Mutational analysis of a minibinder against a Bacillaceae helix-turn-helix protein

Target, a helix-turn-helix domain-containing protein from Bacillaceae: MSEEIKNILGQRIKEQRKKLKITNVDIARELNVHKSTVSNWIAGHRVPEAQTLADLAKILNTSQDYLTGKTANPLPFDAVVDVKELLNNRELVYDNKPITDEQRAMFLGVLESIIAPKINNKNK

Starting design, a 77-residue minibinder: SRELQRRARVALRKLRAFARVVARGADRRTRRQIFREYFKAEREVRQYARQGDTKRVLHSLQNAMYNALAIQAEADS

This is the structural model for those sequences.
């Protein structure tokens, strides 16, 4: 894993921890690791093993792909509820990356095209 | 899967419009990167919609939109 991936991992752990309002101690407890291990991940000094990374992503309510920089999408795979909460939250989706109201509305409209029920042709 | 395919076509039209809005004012290289994400998503969404895989359709659409926003933000920095 490259130096850039270590830096991205550290940044994204920190971001997700802050969103969830949990501490490095909380993460360490859930993963059954020492708190210094979590600190080393955030500092970009070490990378978790694959299974630990998967468990970390779950605790941080995100994906391994997000944590390693393979996507900019912070949401876990099955995150329909989380998308609605993020888009309806008066705070921006990402503190340092504002999106316009137009972009937010279009984002929601794309997803609604898939999940919205077709009321006029329901056969019950 | 026919219903999902129909909905996927609508979603892809809206995704294209989203990409156009995000790429507004961007240079040629940045615009090309944003539309590359759209075309990748189009292929994935059409494939997963034929398979009836609603979760993967949603995930591909989400990735494309987040990645487009990230490309725009990086170009502005």
């Amino acid at each position: 894993m490259s130096e850039e991936i270590k830096n991205i991992l550290g940044q994204r752990i920190k971001e997700q921890r802050k969103k969830l309002k949990i501490t490095n101690v909380d993460i360490a407890r859930e993963l059954n690791v020492h708190k210094s291990t979590v600190s080393n991940w955030i500092a970009g000094h070490r990378v978790p093993e694959a299974q630990t990374l998967a468990d970390l992503a779950k605790i941080l309510n995100t994906s391994q792909d997000y944590l390693t920089g393979k996507t900019a999408n912070p949401l876990p795979f099955d995150a329909v509820v989380d998308v609605k909460e993020l888009l309806n939250n008066r705070e921006l989706v990402y503190d340092n990356k504002p999106i316009t109201d137009e972009q937010r509305a279009m984002f929601l409209g794309v997803l609604e095209s898939i999940i919205a029920p077709k009321i006029n042709n329901k056969n019950k | 899967s026919r219903e999902l395919q129909r909905r996927a076509r609508v979603a892809l039209r809206k995704l294209r419009a989203f990409a156009r809005v995000v790429a507004r004012g961007a240079d040629r290289r940045t615009r090309r990167q944003i539309f590359r994400e759209y075309f990748k998503a189009e292929r994935e969404v059409r494939q997963y919609a034929r398979q009836g895989d609603t979760k993967r359709v949603l995930h591909s659409l989400q990735n494309a939109m987040y990645n487009a926003l990230a490309i725009q933000a990086e170009a502005d920095s």

The site has two parts. A target helix running from Glu102 to Ile115 presents a largely hydrophobic face, including Met106, Phe107, Val110, Leu111 and Ile114, to binder helices 1 and 3. A target loop from Thr71 to Asp78 offers helix 3 a mix of polar side chains, backbone groups and the ring of Phe77. All structures and binding changes here are computed, not measured in the lab. Each trial makes two mutations in the incumbent, the best binder so far, so the two share the outcome and any explanation is an inference.

Trial 1 introduces K55D and N67L, both in helix 3, and computed binding goes down. Binder Asn67 hydrogen-bonds to target Thr71 and the backbone of Ala72, whereas leucine has no polar group to offer and finds no stable contact. Aspartate at 55 stays against target Phe77 but loses the lysine's contact with Asp78, whose charge it now shares. Both mutations plausibly weaken the hold on the loop, and the starting design stays.

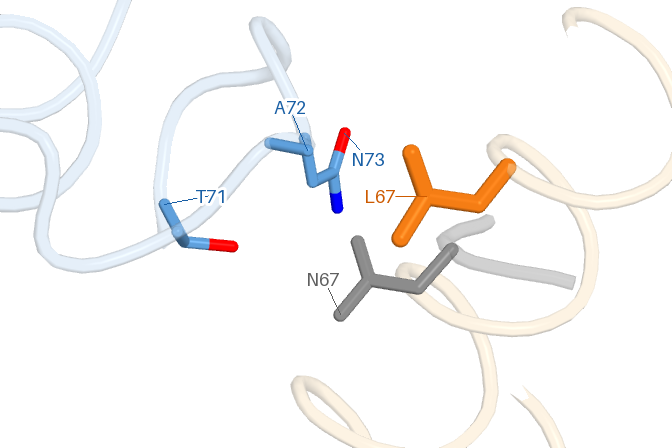
N67L beside target Thr71, Ala72 and Asn73, with the old side chain in gray, the new one in orange and target residues in blue. Each close-up shows one of several predicted models, with close polar atoms joined by dashes; only those that persist from model to model count as bonds in the text.

Trial 2, L15I with L58F, is predicted to bind worse. Isoleucine at 15 firms up a marginal contact with target Val110. The ring at 58 reaches target Val83 and Leu111 and keeps Ile115, but gives up Ile114. Binder Leu4 also leaves Ile114, and Arg7 loses its hydrogen bond to the backbone of target Ala116, suggesting that the added bulk disturbs the fit at this end of the site.

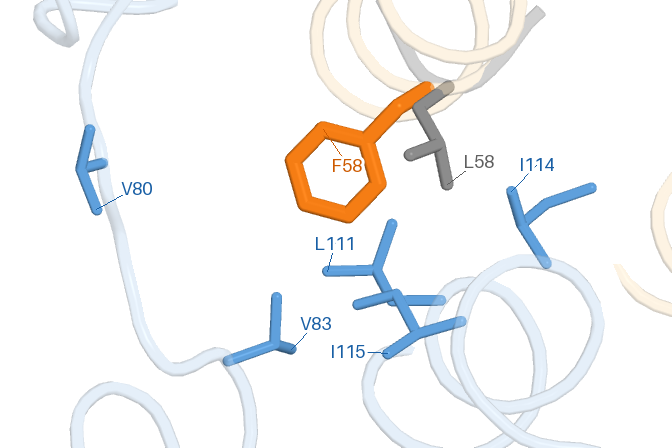
L58F with target Val80, Val83, Leu111, Ile114 and Ile115.

Trial 3 pairs R56Y with Q62T in helix 3 and is expected to help. Tyrosine lies against target Phe77 as the arginine did, and an aromatic partner may suit that ring. The shorter threonine trades glutamine's contact with target Leu111 for only glancing approaches to Asn73, Leu75, Phe107 and Leu111. The contacts do not clearly explain the gain. Both mutations carry forward.

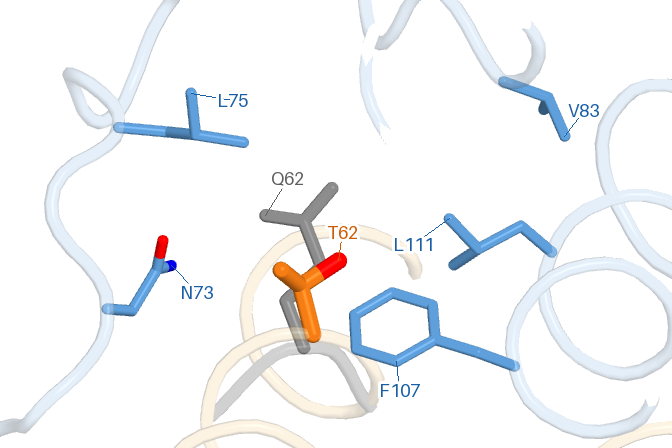
Q62T with target Asn73, Leu75, Val83, Phe107 and Leu111.

In trial 4, K14Y and H59R send computed binding up. In helix 1, tyrosine gives up the lysine's hydrogen bond to target Ser113 but spreads across Met106, Gly109 and Val110, where glycine's lack of a side chain leaves room for a flat ring. In helix 3, arginine keeps the histidine's contact with target Phe77 and adds hydrogen bonds to Ser63 and the backbone of Leu75 and Pro76. Its length and many donors suit a loop with exposed carbonyls. This variant becomes the incumbent.

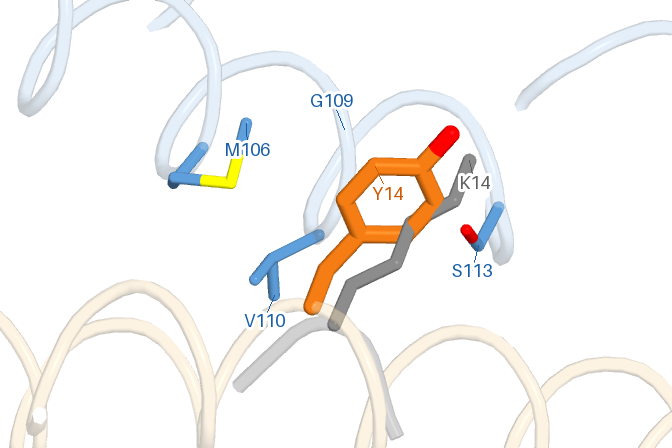
K14Y with target Met106, Gly109, Val110 and Ser113.

Trial 5 tests R59A and A70L, and the pair is predicted to be very harmful. No reliable binding arrangement emerges, so new contacts cannot be read. Alanine cannot supply the hydrogen bonds of binder Arg59, and leucine adds bulk where binder Ala70 rests against target Tyr94. Either could contribute.

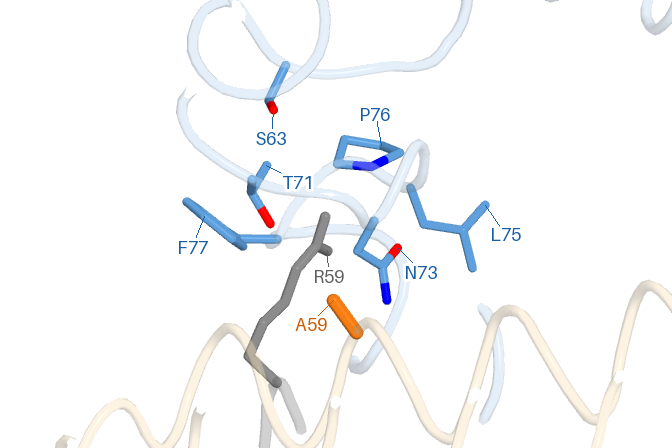
R59A with target Ser63, Thr71, Asn73, Leu75, Pro76 and Phe77.

Trial 6 combines Y14R with R59H and is expected to hurt. Arginine at 14 hydrogen-bonds to the backbone of target Gly109 and keeps Val110, but drops Met106. Histidine, restored at 59, touches only target Phe77 and makes none of the hydrogen bonds to the loop. The result is consistent with trial 4, though it again leaves the two positions unseparated.

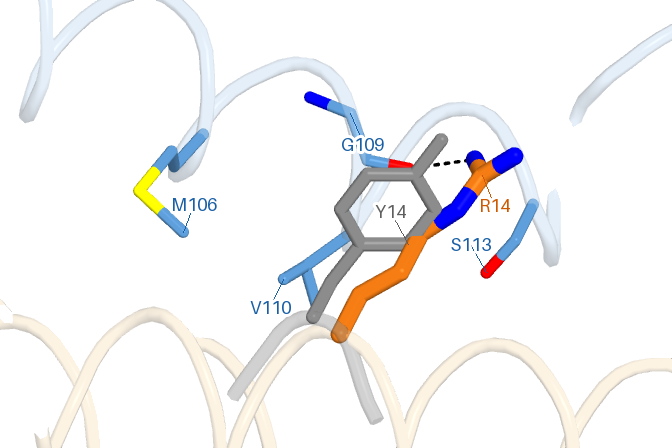
Y14R with target Met106, Gly109, Val110 and Ser113.

Trial 7, A17P with T54I, is predicted to bind better. Isoleucine in helix 3 turns the threonine's faint contact with target Ile114 into a proper hydrophobic one. Proline sits against target Met106 as the alanine did; it usually strains a helix, and may slightly reshape helix 1 here. Elsewhere, binder Leu15 settles against target Val110, and binder Thr62 now hydrogen-bonds to target Asn73 and contacts Leu75, although binder Leu4 loses target Ile114. Both mutations join the incumbent.

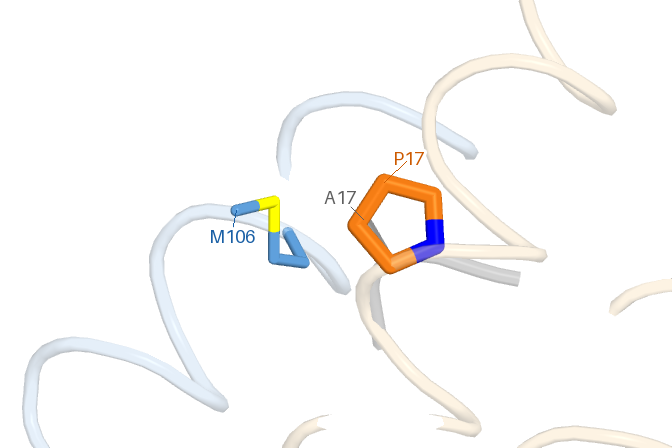
A17P with target Met106.

With A11Y and P17L in trial 8, computed binding falls sharply. The binder shifts on the target: tyrosine at 11 keeps Ile114 but loses Val110, and leucine at 17 meets Phe107 instead of Met106. Binder Arg7 lets go of target Ser113 and Ile114. Larger side chains on this closely fitted face probably push helix 1 out of place.

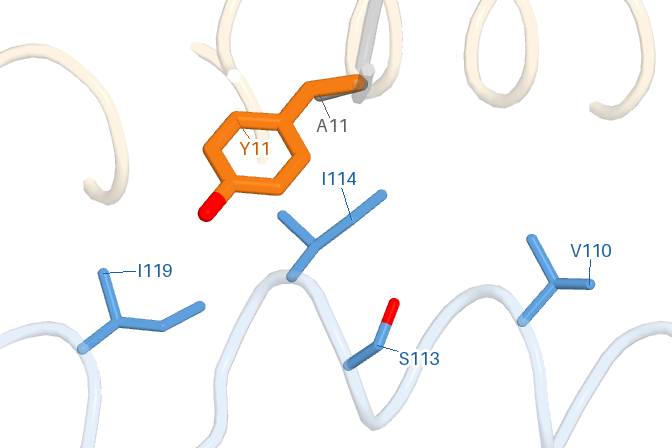
A11Y with target Val110, Ser113, Ile114 and Ile119.

Trial 9 makes A11L and L61F, which are expected to hurt a great deal. Leucine at 11 touches the same target residues as alanine, Val110 and Ile114. Phenylalanine at 61, in helix 3, keeps target Val110 but swaps Ile114 for Phe107 and Leu111. Binder Val10, Tyr14 and Leu15 lose their respective contacts with target Ser113, Gly109 and Val110. As in trial 8, crowding is a likely cause, even though the new side chains are hydrophobic like the surface they meet.

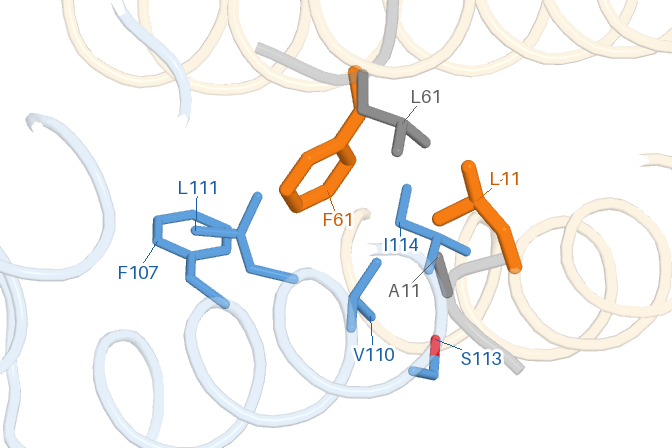
A11L and L61F with target Phe107, Val110, Leu111, Ser113 and Ile114.

Trial 10 brings L58F together with N63Y and is predicted to bind far worse. The complex cannot be modelled with confidence. In the incumbent, Leu58 fits among target Val80, Ile114 and Ile115, while Asn63 hydrogen-bonds to target Thr71 and Asn73. Rings may be too large for either place, and tyrosine is unlikely to reproduce the short amide's bonding geometry.

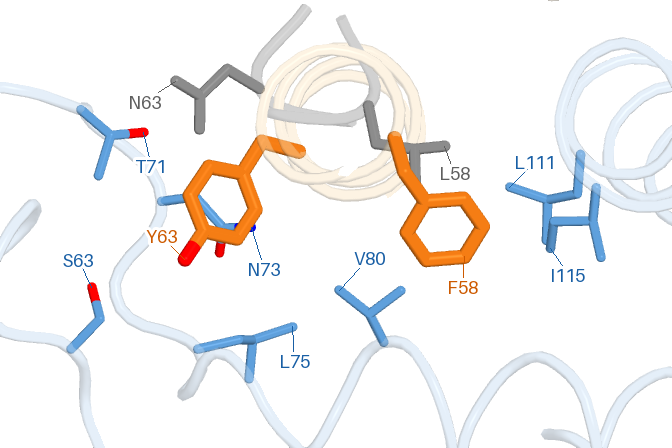
L58F and N63Y with target Ser63, Thr71, Asn73, Leu75, Val80, Leu111 and Ile115.

In trial 11, V21N and I54L lower computed binding substantially. Where binder Val21 simply rests against target Glu102, asparagine hydrogen-bonds to Glu102 and Gln103 and touches Met106. Leucine at 54, however, only grazes target Ile114, and binder Leu15 and Met65 lose target Val110 and Leu111, respectively. The new polar contacts at the rim apparently do not make up for looser hydrophobic packing.

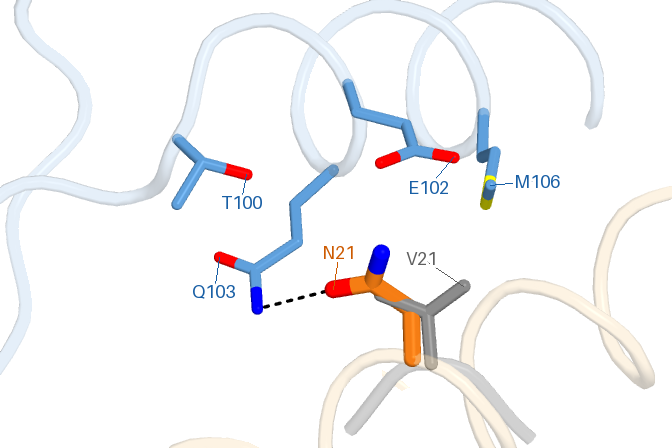
V21N with target Thr100, Glu102, Gln103 and Met106.

Trial 12, L58A with M65I, is predicted to be strongly harmful. Alanine at 58 retains target Val80 but cannot reach Ile114 or Ile115. Isoleucine at 65, shorter and more branched than methionine, keeps target Phe107 and Val110 but misses Leu111. Binder Thr62 also loses target Asn73 and Leu75. Helix 3 probably leaves the hydrophobic center of the interface underfilled.

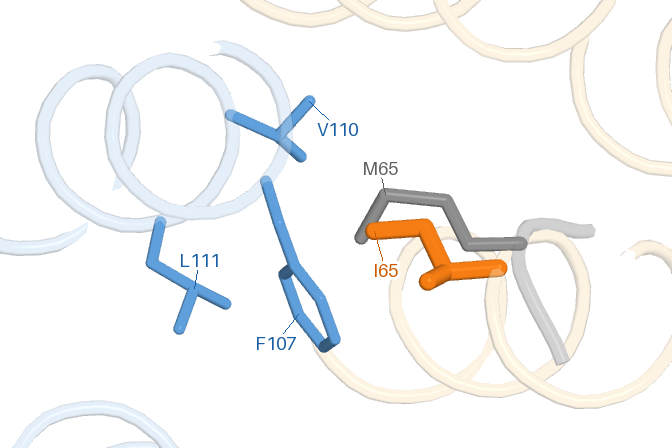
M65I with target Phe107, Val110 and Leu111.

Trial 13 applies R7Q and V21W at opposite ends of helix 1, and computed binding drops steeply. Binder Arg7 lies along target Ser113 and Ile114 and hydrogen-bonds to the Ile114 backbone, near the end of the target helix, where free carbonyls welcome a positive donor. Glutamine hardly reaches either residue. Tryptophan at 21 adds a hydrogen bond to target Glu102 and a contact with Met106, but binder Ala11 and Leu15 both lose target Val110, suggesting that helix 1 sits less snugly.

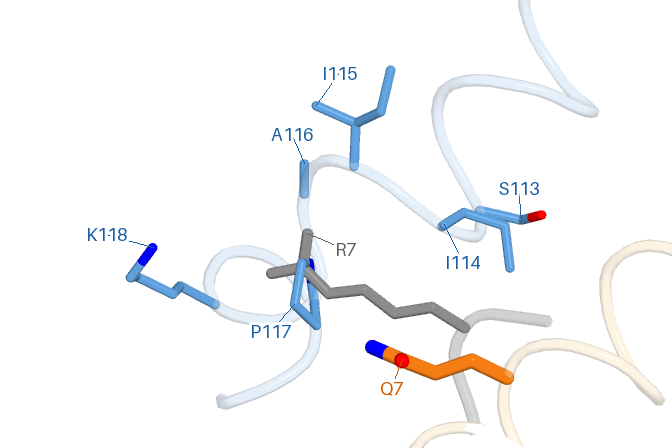
R7Q with target Ser113, Ile114, Ile115, Ala116, Pro117 and Lys118.

The mutations of trial 14, T62V and A70Q, are expected to hurt badly. Valine matches threonine in shape but lacks its hydroxyl, so the hydrogen bond to target Asn73 disappears, along with the Leu75 contact. Glutamine at 70 engages target Ala72 and Tyr94 more fully than alanine does, with no net benefit. The lost hydroxyl is a plausible cause, although the added bulk at 70 may also matter.

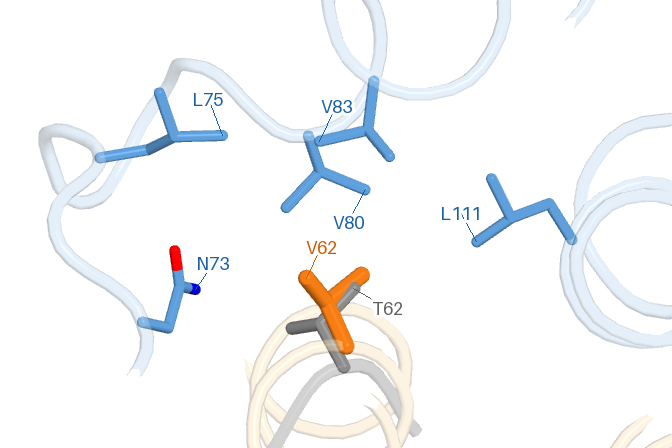
T62V with target Asn73, Leu75, Val80, Val83 and Leu111.

Trial 15 introduces R7Y and A8V and is predicted to bind much worse. Tyrosine at 7 moves to target Pro117, abandoning Ser113, Ile114 and the backbone hydrogen bond. Valine at 8 remains, like alanine, at the very edge of target Ile114, and binder Val57 loses that residue. The pair seems to loosen the grip around Ile114.

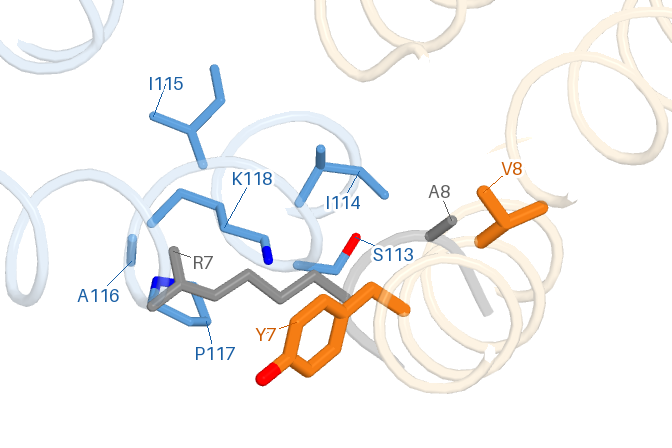
R7Y and A8V with target Ser113, Ile114, Ile115, Ala116, Pro117 and Lys118.

For R7F and R59L in trial 16, computed binding is far lower. The prediction gives no dependable placement of the binder. Neither new side chain can donate a hydrogen bond, so the arginines' links to the backbone of target Ile114 and to Ser63 and the Leu75 backbone cannot form, which may leave both parts of the site poorly anchored.

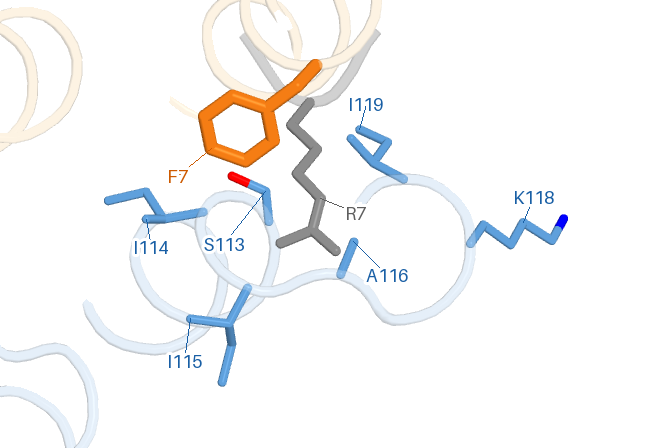
R7F with target Ser113, Ile114, Ile115, Ala116, Lys118 and Ile119.

Trial 17 tests Y14M and F18V, a pair predicted to be harmful. Methionine preserves the tyrosine's contacts with target Gly109 and Val110. Valine at 18 reaches only target Met106, whereas phenylalanine spans Gln103, Met106 and Phe107. The smaller footprint at 18 is the more visible change, and binder Pro17 also loses target Met106.

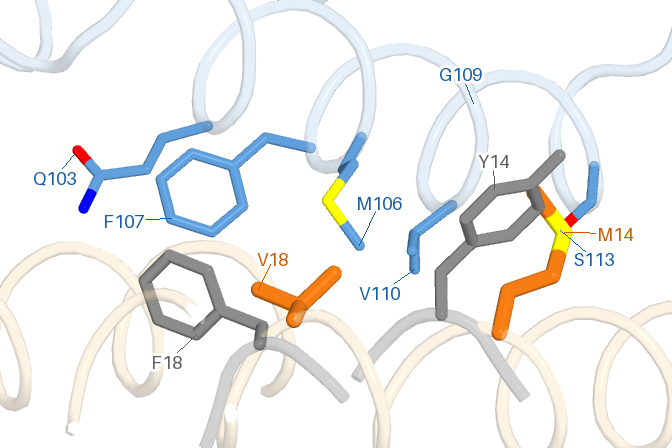
Y14M and F18V with target Gln103, Met106, Phe107, Gly109, Val110 and Ser113.

In trial 18, Y14R with V21N, computed binding goes down. Arginine again hydrogen-bonds to the backbone of target Gly109, and asparagine again to Glu102 and Gln103. Meanwhile binder Ala11 and Leu15 lose target Val110, and binder Pro17 loses target Met106. As in trial 11, extra hydrogen bonds from helix 1 seem a poor exchange for hydrophobic contact.

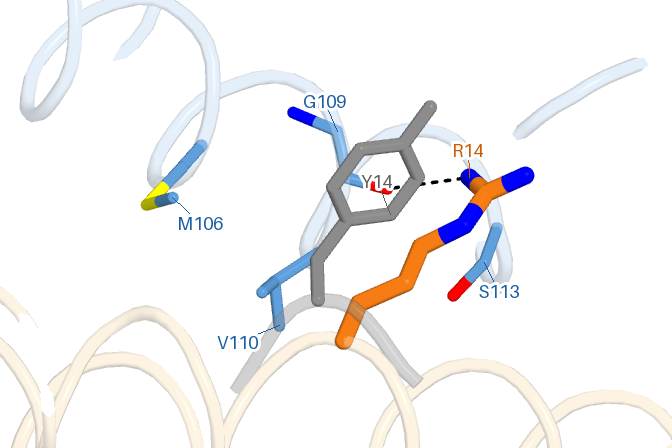
Y14R with target Met106, Gly109, Val110 and Ser113.

Trial 19 combines R24Y with N63H and is expected to hurt severely. The modelled complex is too uncertain to interpret. Tyrosine removes the salt bridge between Arg24, in the binder loop after helix 1, and target Glu102. Histidine, though polar, may not match the way binder Asn63 bonds to target Thr71 and Asn73.

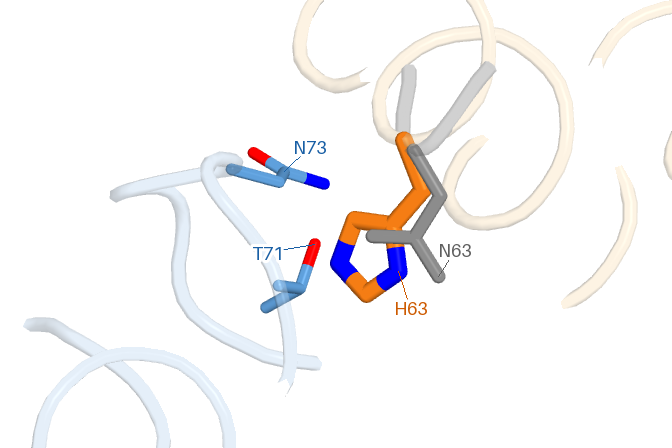
N63H with target Thr71 and Asn73, the variant overlaid on the earlier design's pose.

The best design overall is the incumbent from trial 7, carrying K14Y, A17P, T54I, R56Y, H59R and Q62T. It is predicted to bind far better than the starting design, and its interface is modelled with confidence.

Final design: SRELQRRARVALRYLRPFARVVARGADRRTRRQIFREYFKAEREVRQYARQGDIKYVLRSLTNAMYNALAIQAEADS

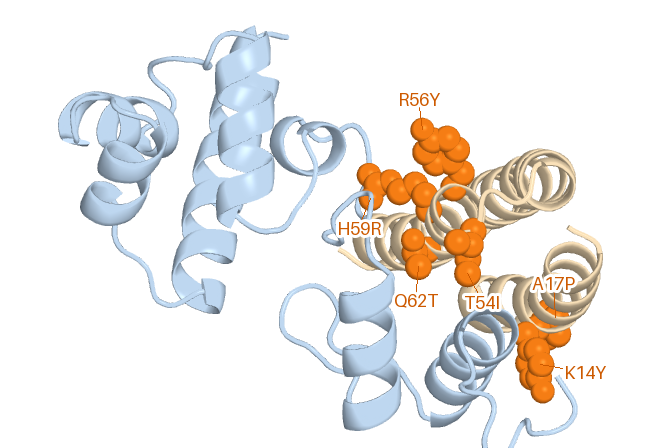
The whole final complex, with the target in pale blue, the binder in pale orange and side chains that differ from the start as orange spheres.

Against the target helix, the predictions favor hydrophobic side chains of closely matched size. Binder Ile54, Val57, Leu58 and Leu61 surround target Ile114, and binder Met65 reaches Phe107, Val110 and Leu111. Helix 1 does best with small residues at 11 and 17 and rings at 14 and 18, covering the target from Gln103 to Ile114.

Around that center, the predictions favor specific polar partners. Binder Arg7 bonds to the backbone of target Ile114, Arg24 pairs with target Glu102, and Arg59 reaches target Ser63 and the loop backbone. Short hydrogen-bonding side chains at binder positions 62, 63 and 67 suit target Thr71, Ala72 and Asn73. With the caveat that every mutation is tested in a pair, the predictions argue against replacing these polar residues, adding bulk at binder positions 11, 58 or 61, shortening the side chains at 18, 58 or 65, and gaining hydrogen bonds at the rim at the cost of hydrophobic packing.